# Mutating a minibinder against a pyridoxamine 5'-phosphate oxidase family protein

The target is a pyridoxamine 5'-phosphate oxidase family protein from Chloroflexota.

Target sequence: MDSKTEQRLQTERNIWLATNRADGRPHLVPVWFVWWNGRFYLGIQSGSVKAQNLARNPKVSLALEDGVRVVICEGTAVSLPSPISPELNQIFQTKYNWNFATDNEYDLLIQITPDKWLTWTGGDAEGNGGE

Starting minibinder sequence: QSEAYRRALDEAQRRGVERARRIARQTAEQNGVSEEDLAEIQREASRSEERVVAEIRRNGEPDPLDVGNIAFLQYMSVFWRLAPEVLARR

Folding the sequences together gives this model.
């Protein structure tokens, strides 16, 4: 993964998360996330649709917001047990000023391991501009 | 829409916004944003999330916790956009 993609994953605040409902209909919502040690980390509510979907089917897709400079990742989710590691909790605090460890409503920590990436960055404009 | 469903949506939205307001206040205090500027930012963030949630509720039957999370995220996105602009004026 190149350094531009790494920087965007460290600085961008929202990522779109696609999960699978029981009937096969996709669920797609934005979430906060942390990129750390080659994985995504999400703090979510255990009663939410996305949490229920992940319990049935851990396969996900993630995408950053920009459709021109694209970062798409297919991954596999697992829930991590409490308590959150202090280092990871500090990363949530630094990025969002949010203490996951003490949040009684966002009570489920999800780790997503990347399986496949699809990324591109804006180089196509040179080919289209004159010719 | 049942009354219980409407109450669940309202409660989820309220909780999401309450959480957002706490984080915003804490962040503003840590970074020296004045009370007057914070109040203005929070008014804009509230207007924005209210419009978004109202649109979502008109357009479908959203899940209450998704609405709460969306309200939270929308409020915070406005806060993160506006707070640096205020600090840059200092």
């Amino acid at each position: 993964m190149d350094s531009k993609t790494e920087q965007r994953l460290q600085t961008e605040r929202n990522i779109w998360l696609a999960t699978n409902r029981a009937d096969g209909r996709p669920h797609l919502v934005p979430v906060w996330f942390v990129w750390w040690n080659g994985r995504f980390y999400l703090g979510i509510q255990s009663g939410s649709v996305k949490a229920q979907n992940l319990a049935r089917n851990p396969k996900v897709s993630l995408a950053l917001e920009d459709g021109v400079r694209v970062v798409i990742c297919e991954g596999t989710a697992v829930s991590l047990p409490s308590p959150i590691s202090p280092e990871l909790n500090q990363i949530f605090q630094t990025k969002y000023n949010w203490n996951f460890a003490t949040d009684n409503e966002y009570d489920l920590l999800i780790q997503i391991t990347p399986d496949k990436w699809l990324t591109w960055t804006g180089g196509d404009a040179e080919g289209n501009g004159g010719e | 829409q049942s009354e219980a469903y409407r109450r669940a949506l309202d409660e989820a939205q309220r909780r999401g916004v309450e959480r957002a307001r706490r984080i915003a206040r804490q962040t503003a205090e840590q970074n020296g944003v004045s009370e007057e500027d914070l109040a203005e930012i929070q008014r804009e963030a509230s207007r924005s999330e209210e419009r978004v949630v109202a649109e979502i509720r008109r357009n479908g039957e959203p899940d209450p916790l998704d609405v709460g999370n969306i309200a939270f995220l929308q409020y915070m996105s406005v806060f993160w956009r506006l707070a640096p602009e205020v600090l840059a004026r200092r």

Nothing here is measured: every structure and every outcome is a computed prediction.

## Round 1: Leu73 to Ile

What happens when Leu73, in the binder's third helix, becomes its isomer Ile? The modelled interaction gets much stronger, and this design becomes the running best.

Leu rests against the target's Pro30 and Trp32, whereas Ile meets Val31 and Trp32. The side chains are equal in size, but Ile branches closer to the backbone, so the gain probably comes from a shape that better fits this hydrophobic stretch.

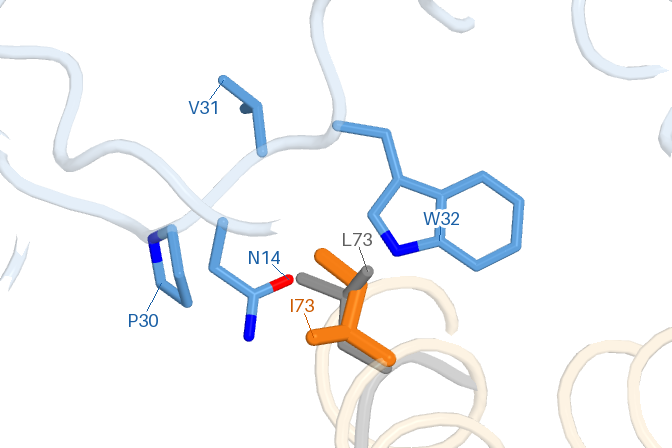
Leu73 to Ile, with the old side chain in gray, the new one in orange, and the target's Asn14, Pro30, Val31 and Trp32 in blue. In every panel, a dashed line is a polar contact in that particular model; only those that persist from model to model count as bonds in the text.

## Round 2: Ile73 to Val

And if Ile73 is shortened to Val? The result is a far poorer predicted binder, so Ile stays.

Where Ile sits against the target's Val31 and Trp32, Val only grazes Asn14, Pro30 and Trp32. The binder's Ile23 also loses touch with the target's Asn97. Val keeps the early branch but is a carbon shorter, which suggests that this site needs reach as well as shape.

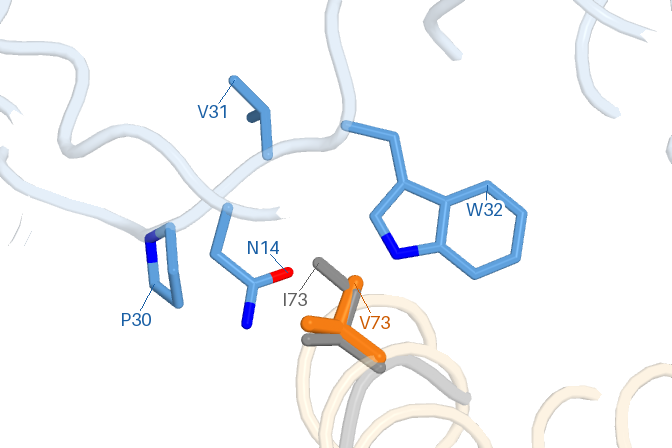
Ile73 to Val, beside the target's Asn14, Pro30, Val31 and Trp32.

## Round 3: Gln26 to Arg and Trp80 to Asp

How does the binder take new charges, with Gln26 to Arg in the first helix and Trp80 to Asp in the third? The modelled interaction gets much weaker, and neither mutation is kept.

Arg26 preserves Gln's hydrogen bonding and contact with the target's Asn97, and also bonds to its backbone. Asp80 forms a salt bridge with the target's Arg13, but gives up the contacts Trp also makes with Trp32 and Tyr96. Losing the broad aromatic ring looks like the likelier cause, though the paired mutations cannot be separated here.

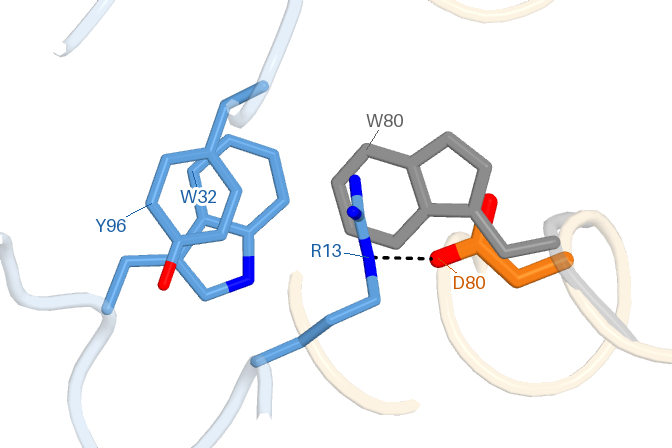
Trp80 to Asp, with the target's Arg13, Trp32 and Tyr96.

## Round 4: Gln26 to Ser and Ile73 to Trp

What comes of shrinking Gln26 to Ser while enlarging Ile73 to Trp? This is a far poorer predicted binder, and the running best stands.

The binder can no longer be placed reliably, so we cannot tell what becomes of Gln26's hydrogen bond to the target's Asn97, or Ile73's fit against Val31 and Trp32. Trp may be too bulky for a space that suits Ile, but this round does not isolate it.

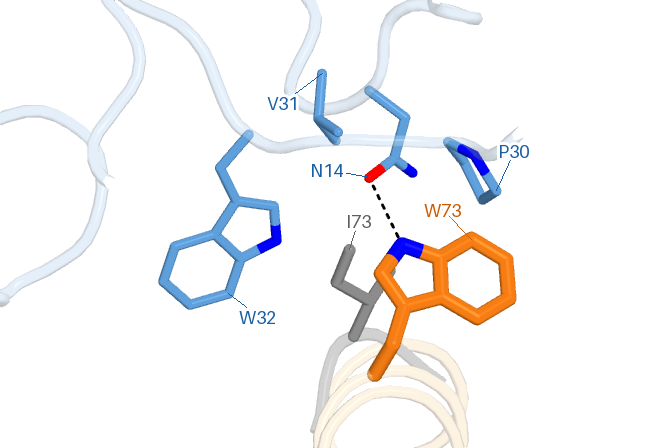
Ile73 to Trp, near the target's Asn14, Pro30, Val31 and Trp32.

## Round 5: Asp66 to Leu

Would the third helix do better or worse with Asp66 changed to hydrophobic Leu? The modelled interaction becomes far weaker, so Asp remains.

Asp66 hydrogen-bonds to the target's His27 and forms a salt bridge with Lys50. Leu has a similar outline but can do neither. The mutant's position on the target is uncertain, so it is an inference that losing those polar partnerships does the damage.

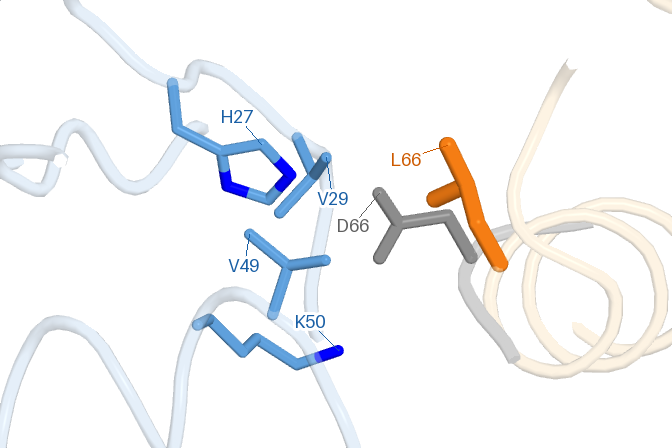
Asp66 to Leu, with the target's His27, Val29, Val49 and Lys50.

## Round 6: Phe72 to Tyr

What difference does a hydroxyl make, when Phe72 in the third helix becomes Tyr? It gives a poorer predicted binder, and the mutation is dropped.

Both rings lie against the target's Trp32 and Tyr106, so the contacts do not explain the loss. The hydroxyl may add unwelcome length or polarity beside those aromatic residues.

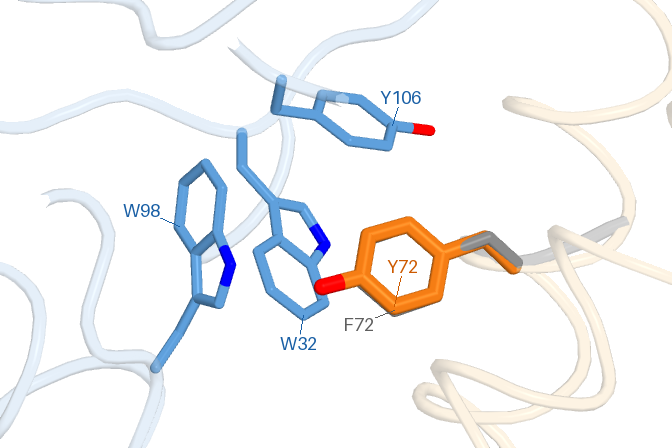
Phe72 to Tyr, among the target's Trp32, Trp98 and Tyr106.

## Round 7: Asn69 to Lys

A helical turn away, what does Asn69 to Lys do? It makes the modelled interaction much weaker and is not carried forward.

Asn69 hydrogen-bonds to the target's Tyr106 and the backbone of Pro30. With Lys, no dependable arrangement of the complex emerges. A long, charged side chain is probably hard to accommodate where a compact, neutral one approaches the target's backbone.

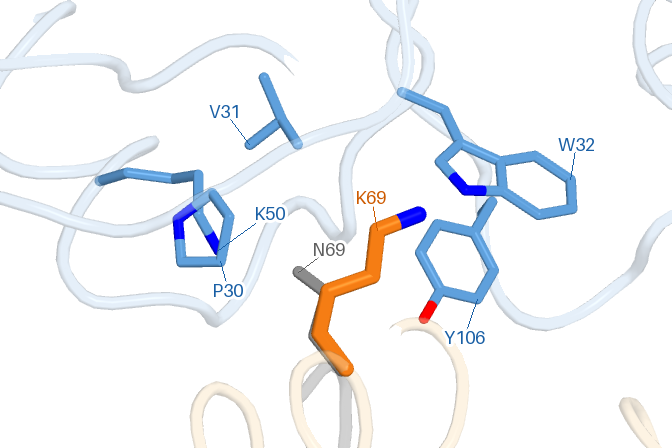
Asn69 to Lys, with the target's Pro30, Val31, Trp32, Lys50 and Tyr106.

## Round 8: Thr27 to Glu

Back on the first helix, how does Thr27 to Glu fare? The modelled interaction is about as strong as before, and the running best keeps Thr.

Thr27 hydrogen-bonds to the target's Asn97, which Glu merely brushes. Meanwhile, the binder's Gln26 picks up a hydrogen bond to the Asn97 backbone. One neighbor may be making up for the other.

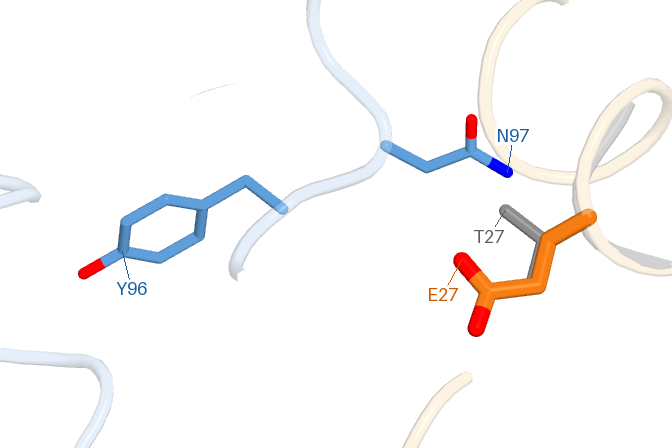
Thr27 to Glu, beside the target's Tyr96 and Asn97.

## Round 9: Arg19 to His

What if Arg19, also in the first helix, becomes His? The design is a poorer predicted binder, so Arg stays.

Arg19 forms salt bridges with Asp103 and Glu105 on a target loop. His still leans on Glu105 and Tyr106, as Arg does, and hydrogen-bonds to Asp103, but the salt bridges disappear. Being shorter and mostly uncharged at neutral pH, His is presumably less suited to this acidic patch.

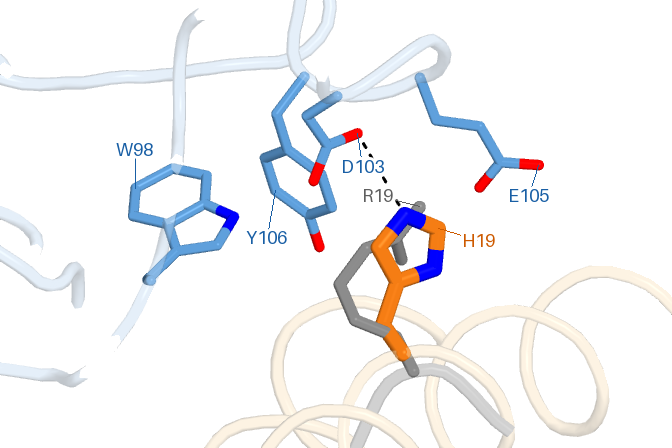
Arg19 to His, with the target's Trp98, Asp103, Glu105 and Tyr106.

## Round 10: Leu65 to Ser

Near the start of the third helix, what follows from changing Leu65 to Ser? The modelled interaction gets far weaker, and Leu is retained.

Leu65 lies along the target's loop residues Gln45, Gly47 and Ser48. Of these, Ser reaches only Ser48, though it adds a hydrogen bond to the Val49 backbone. Nearby, the binder's Asp63 gains a salt bridge to the target's Arg21, and its Asp66 settles against the target's His27.

On the first helix, however, Gln26 lets go of the target's Asn97, and Arg19 fits less closely against Glu105. Leu's bulk may help seat the whole binder in a way the new polar contacts cannot replace.

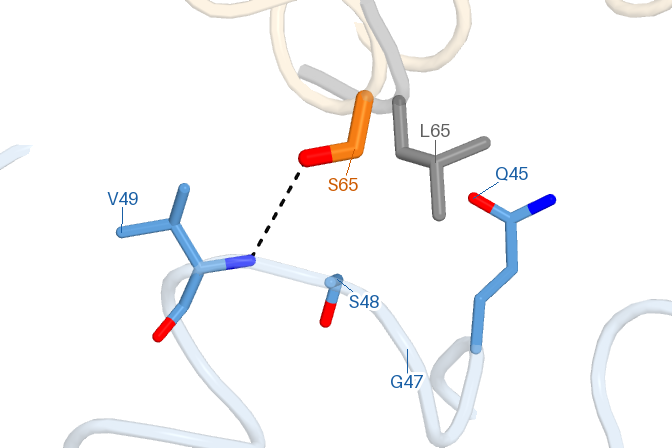
Leu65 to Ser, alongside the target's Gln45, Gly47, Ser48 and Val49.

## Round 11: Arg19 to Glu and Leu65 to Ala

Where does Arg19 to Glu, combined with Leu65 to Ala, leave us? With a much poorer predicted binder, and the same running best.

The modelled complex is too uncertain to read new contacts from. Glu would bring negative charge toward the target's Asp103 and Glu105, Arg's former partners, while Ala would cover less of the loop around Gly47 than Leu does. Either or both could be responsible.

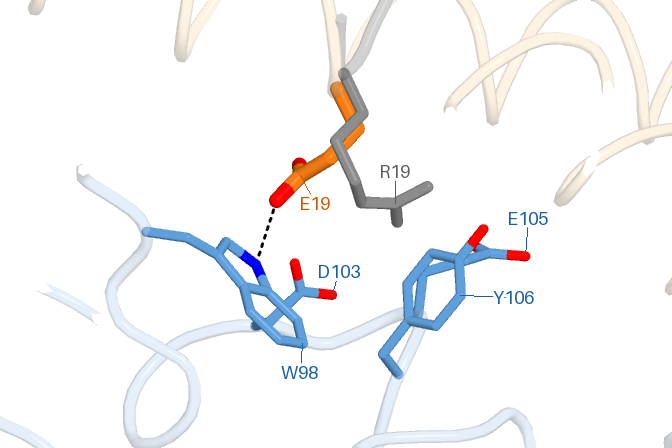
Arg19 to Glu, near the target's Trp98, Asp103, Glu105 and Tyr106.

## Round 12: Trp80 to Tyr

How does one aromatic compare with another when Trp80 becomes Tyr? The modelled interaction gets weaker, so Trp keeps its place.

Tyr still touches the target's Arg13, and hydrogen-bonds to it and to the Tyr96 backbone. It lacks Trp's close fit against Trp32 and Tyr96, however. As with Asp earlier, new polar bonds do not seem to repay the lost ring surface.

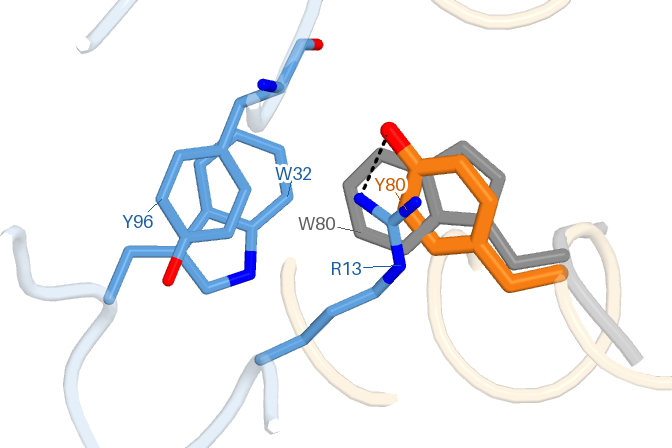
Trp80 to Tyr, with the target's Arg13, Trp32 and Tyr96.

## Round 13: Gln26 to Ser and Phe72 to Met

What about Gln26 to Ser together with Phe72 to Met? This is a better predicted binder, and both mutations enter the running best.

Ser26 keeps a hydrogen bond to the target's Asn97 without Gln's wider contact. Met72 stays against the target's Trp32 but leaves Tyr106. Elsewhere, the binder's Ile23 now meets Trp32, its Ile70 meets Pro30, and its Asp63 hydrogen-bonds to the Val49 backbone, while its Arg19 lies less snugly against Glu105.

Slimmer side chains may let the helices settle more closely, although neither mutation can take the credit alone. Since Ser26 is tolerated here, Trp73 looks the likelier culprit in round 4.

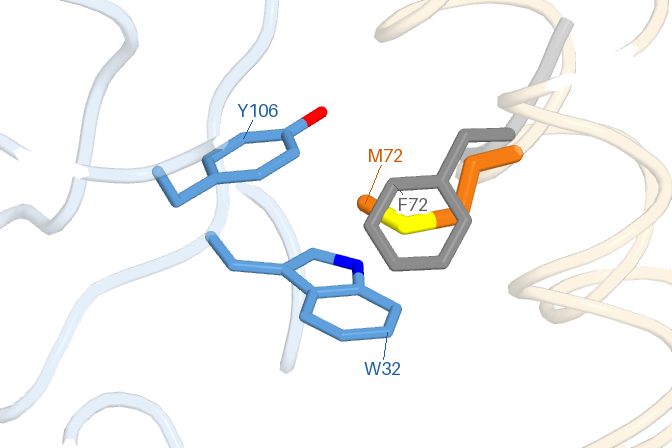
Phe72 to Met, beside the target's Trp32 and Tyr106.

## Round 14: Arg15 to Val

Earlier in the first helix, what is the effect of Arg15 to Val? The modelled interaction weakens, and the mutation is set aside.

Val still touches the target's Glu105 but cannot reproduce Arg's salt bridge. The binder's Arg19 loses its own bridge to Glu105, and its Ser77 loses a hydrogen bond to the target's Asn14. The acidic loop again appears to favor long, positive side chains.

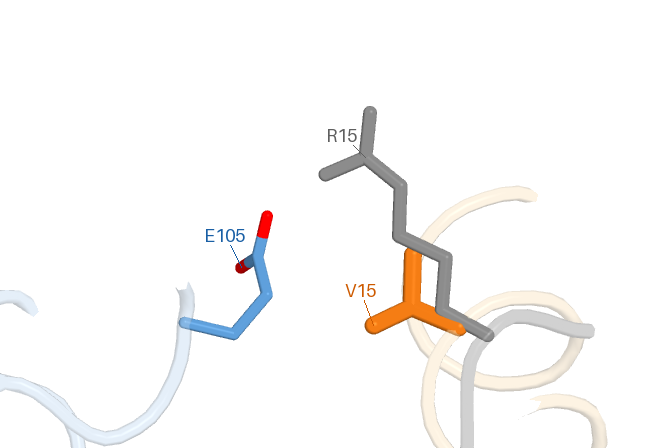
Arg15 to Val, next to the target's Glu105.

## Round 15: Arg58 to Ala

And Arg58 to Ala, in the second helix? Predicted binding is essentially unchanged, and the running best keeps Arg.

Neither side chain makes lasting contact with the target. That probably explains why this arginine can be spared while those facing the acidic loop are missed.

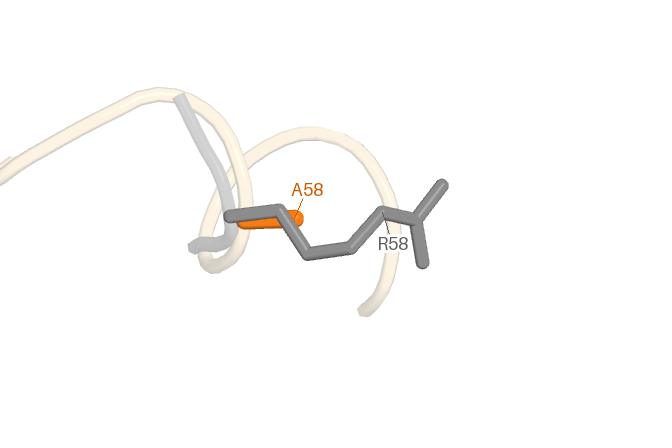
Arg58 to Ala, with no target residue close enough to be drawn.

## Round 16: Asn69 to Thr

What happens when Asn69 in the third helix becomes Thr? The modelled interaction stays about the same, so Asn is left in place.

Thr retains the hydrogen bond to the target's Tyr106, but loses Asn's closer contact with that residue and the bond to the Pro30 backbone. That backbone bond thus seems dispensable, and Lys more likely suffers from its length or charge.

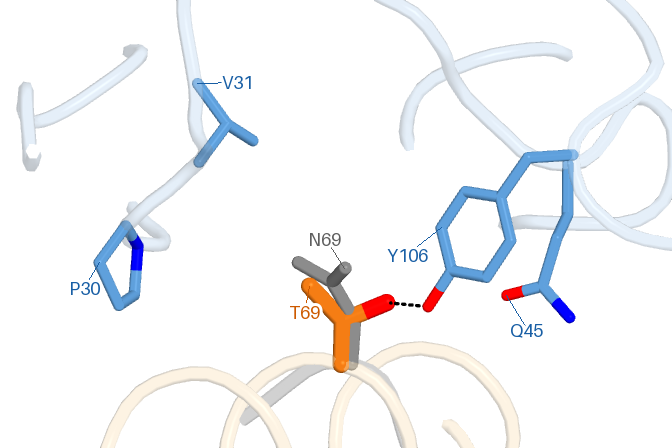
Asn69 to Thr, with the target's Pro30, Val31, Gln45 and Tyr106.

## What does this target want from a binder?

The best design overall comes from round 13 and carries Gln26 to Ser, Phe72 to Met and Leu73 to Ile. It is a far better predicted binder than the start, with a confidently modelled interface.

Final sequence: QSEAYRRALDEAQRRGVERARRIARSTAEQNGVSEEDLAEIQREASRSEERVVAEIRRNGEPDPLDVGNIAMIQYMSVFWRLAPEVLARR

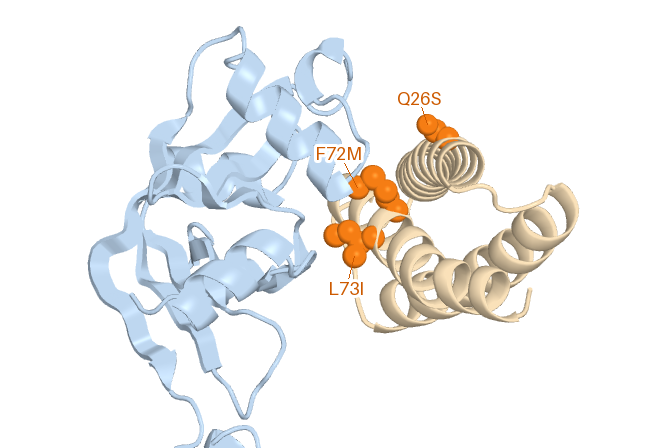
The whole final complex, with the target in pale blue, the binder in pale orange, and side chains that differ from the start as orange spheres.

The predictions favor a closely fitted hydrophobic face on the binder's third helix, gathered around the target's Trp32. That means Ile at 73 and the broad ring of Trp at 80. Met serves well at 72, at least alongside Ser26, and Leu65 covers the target loop around Gly47.

They also favor matched charges: Arg15 and Arg19 toward the target's acidic loop at Asp103 and Glu105, and Asp66 toward its His27 and Lys50. Binder position 69 suits a compact, neutral hydrogen-bonding residue, Asn or Thr. Positions 26 and 27, facing the target's Asn97, allow some choice of polar side chain. The binder's Ile23, Gln30, Asp63, Ile70, Met76 and Ser77 also make contact, but their preferences are untested.

What the predictions discourage is shortening or greatly enlarging residue 73, putting Tyr at 72 or Lys at 69, removing the matched charges, and trading the bulk of Leu65 or Trp80 for polar bonds.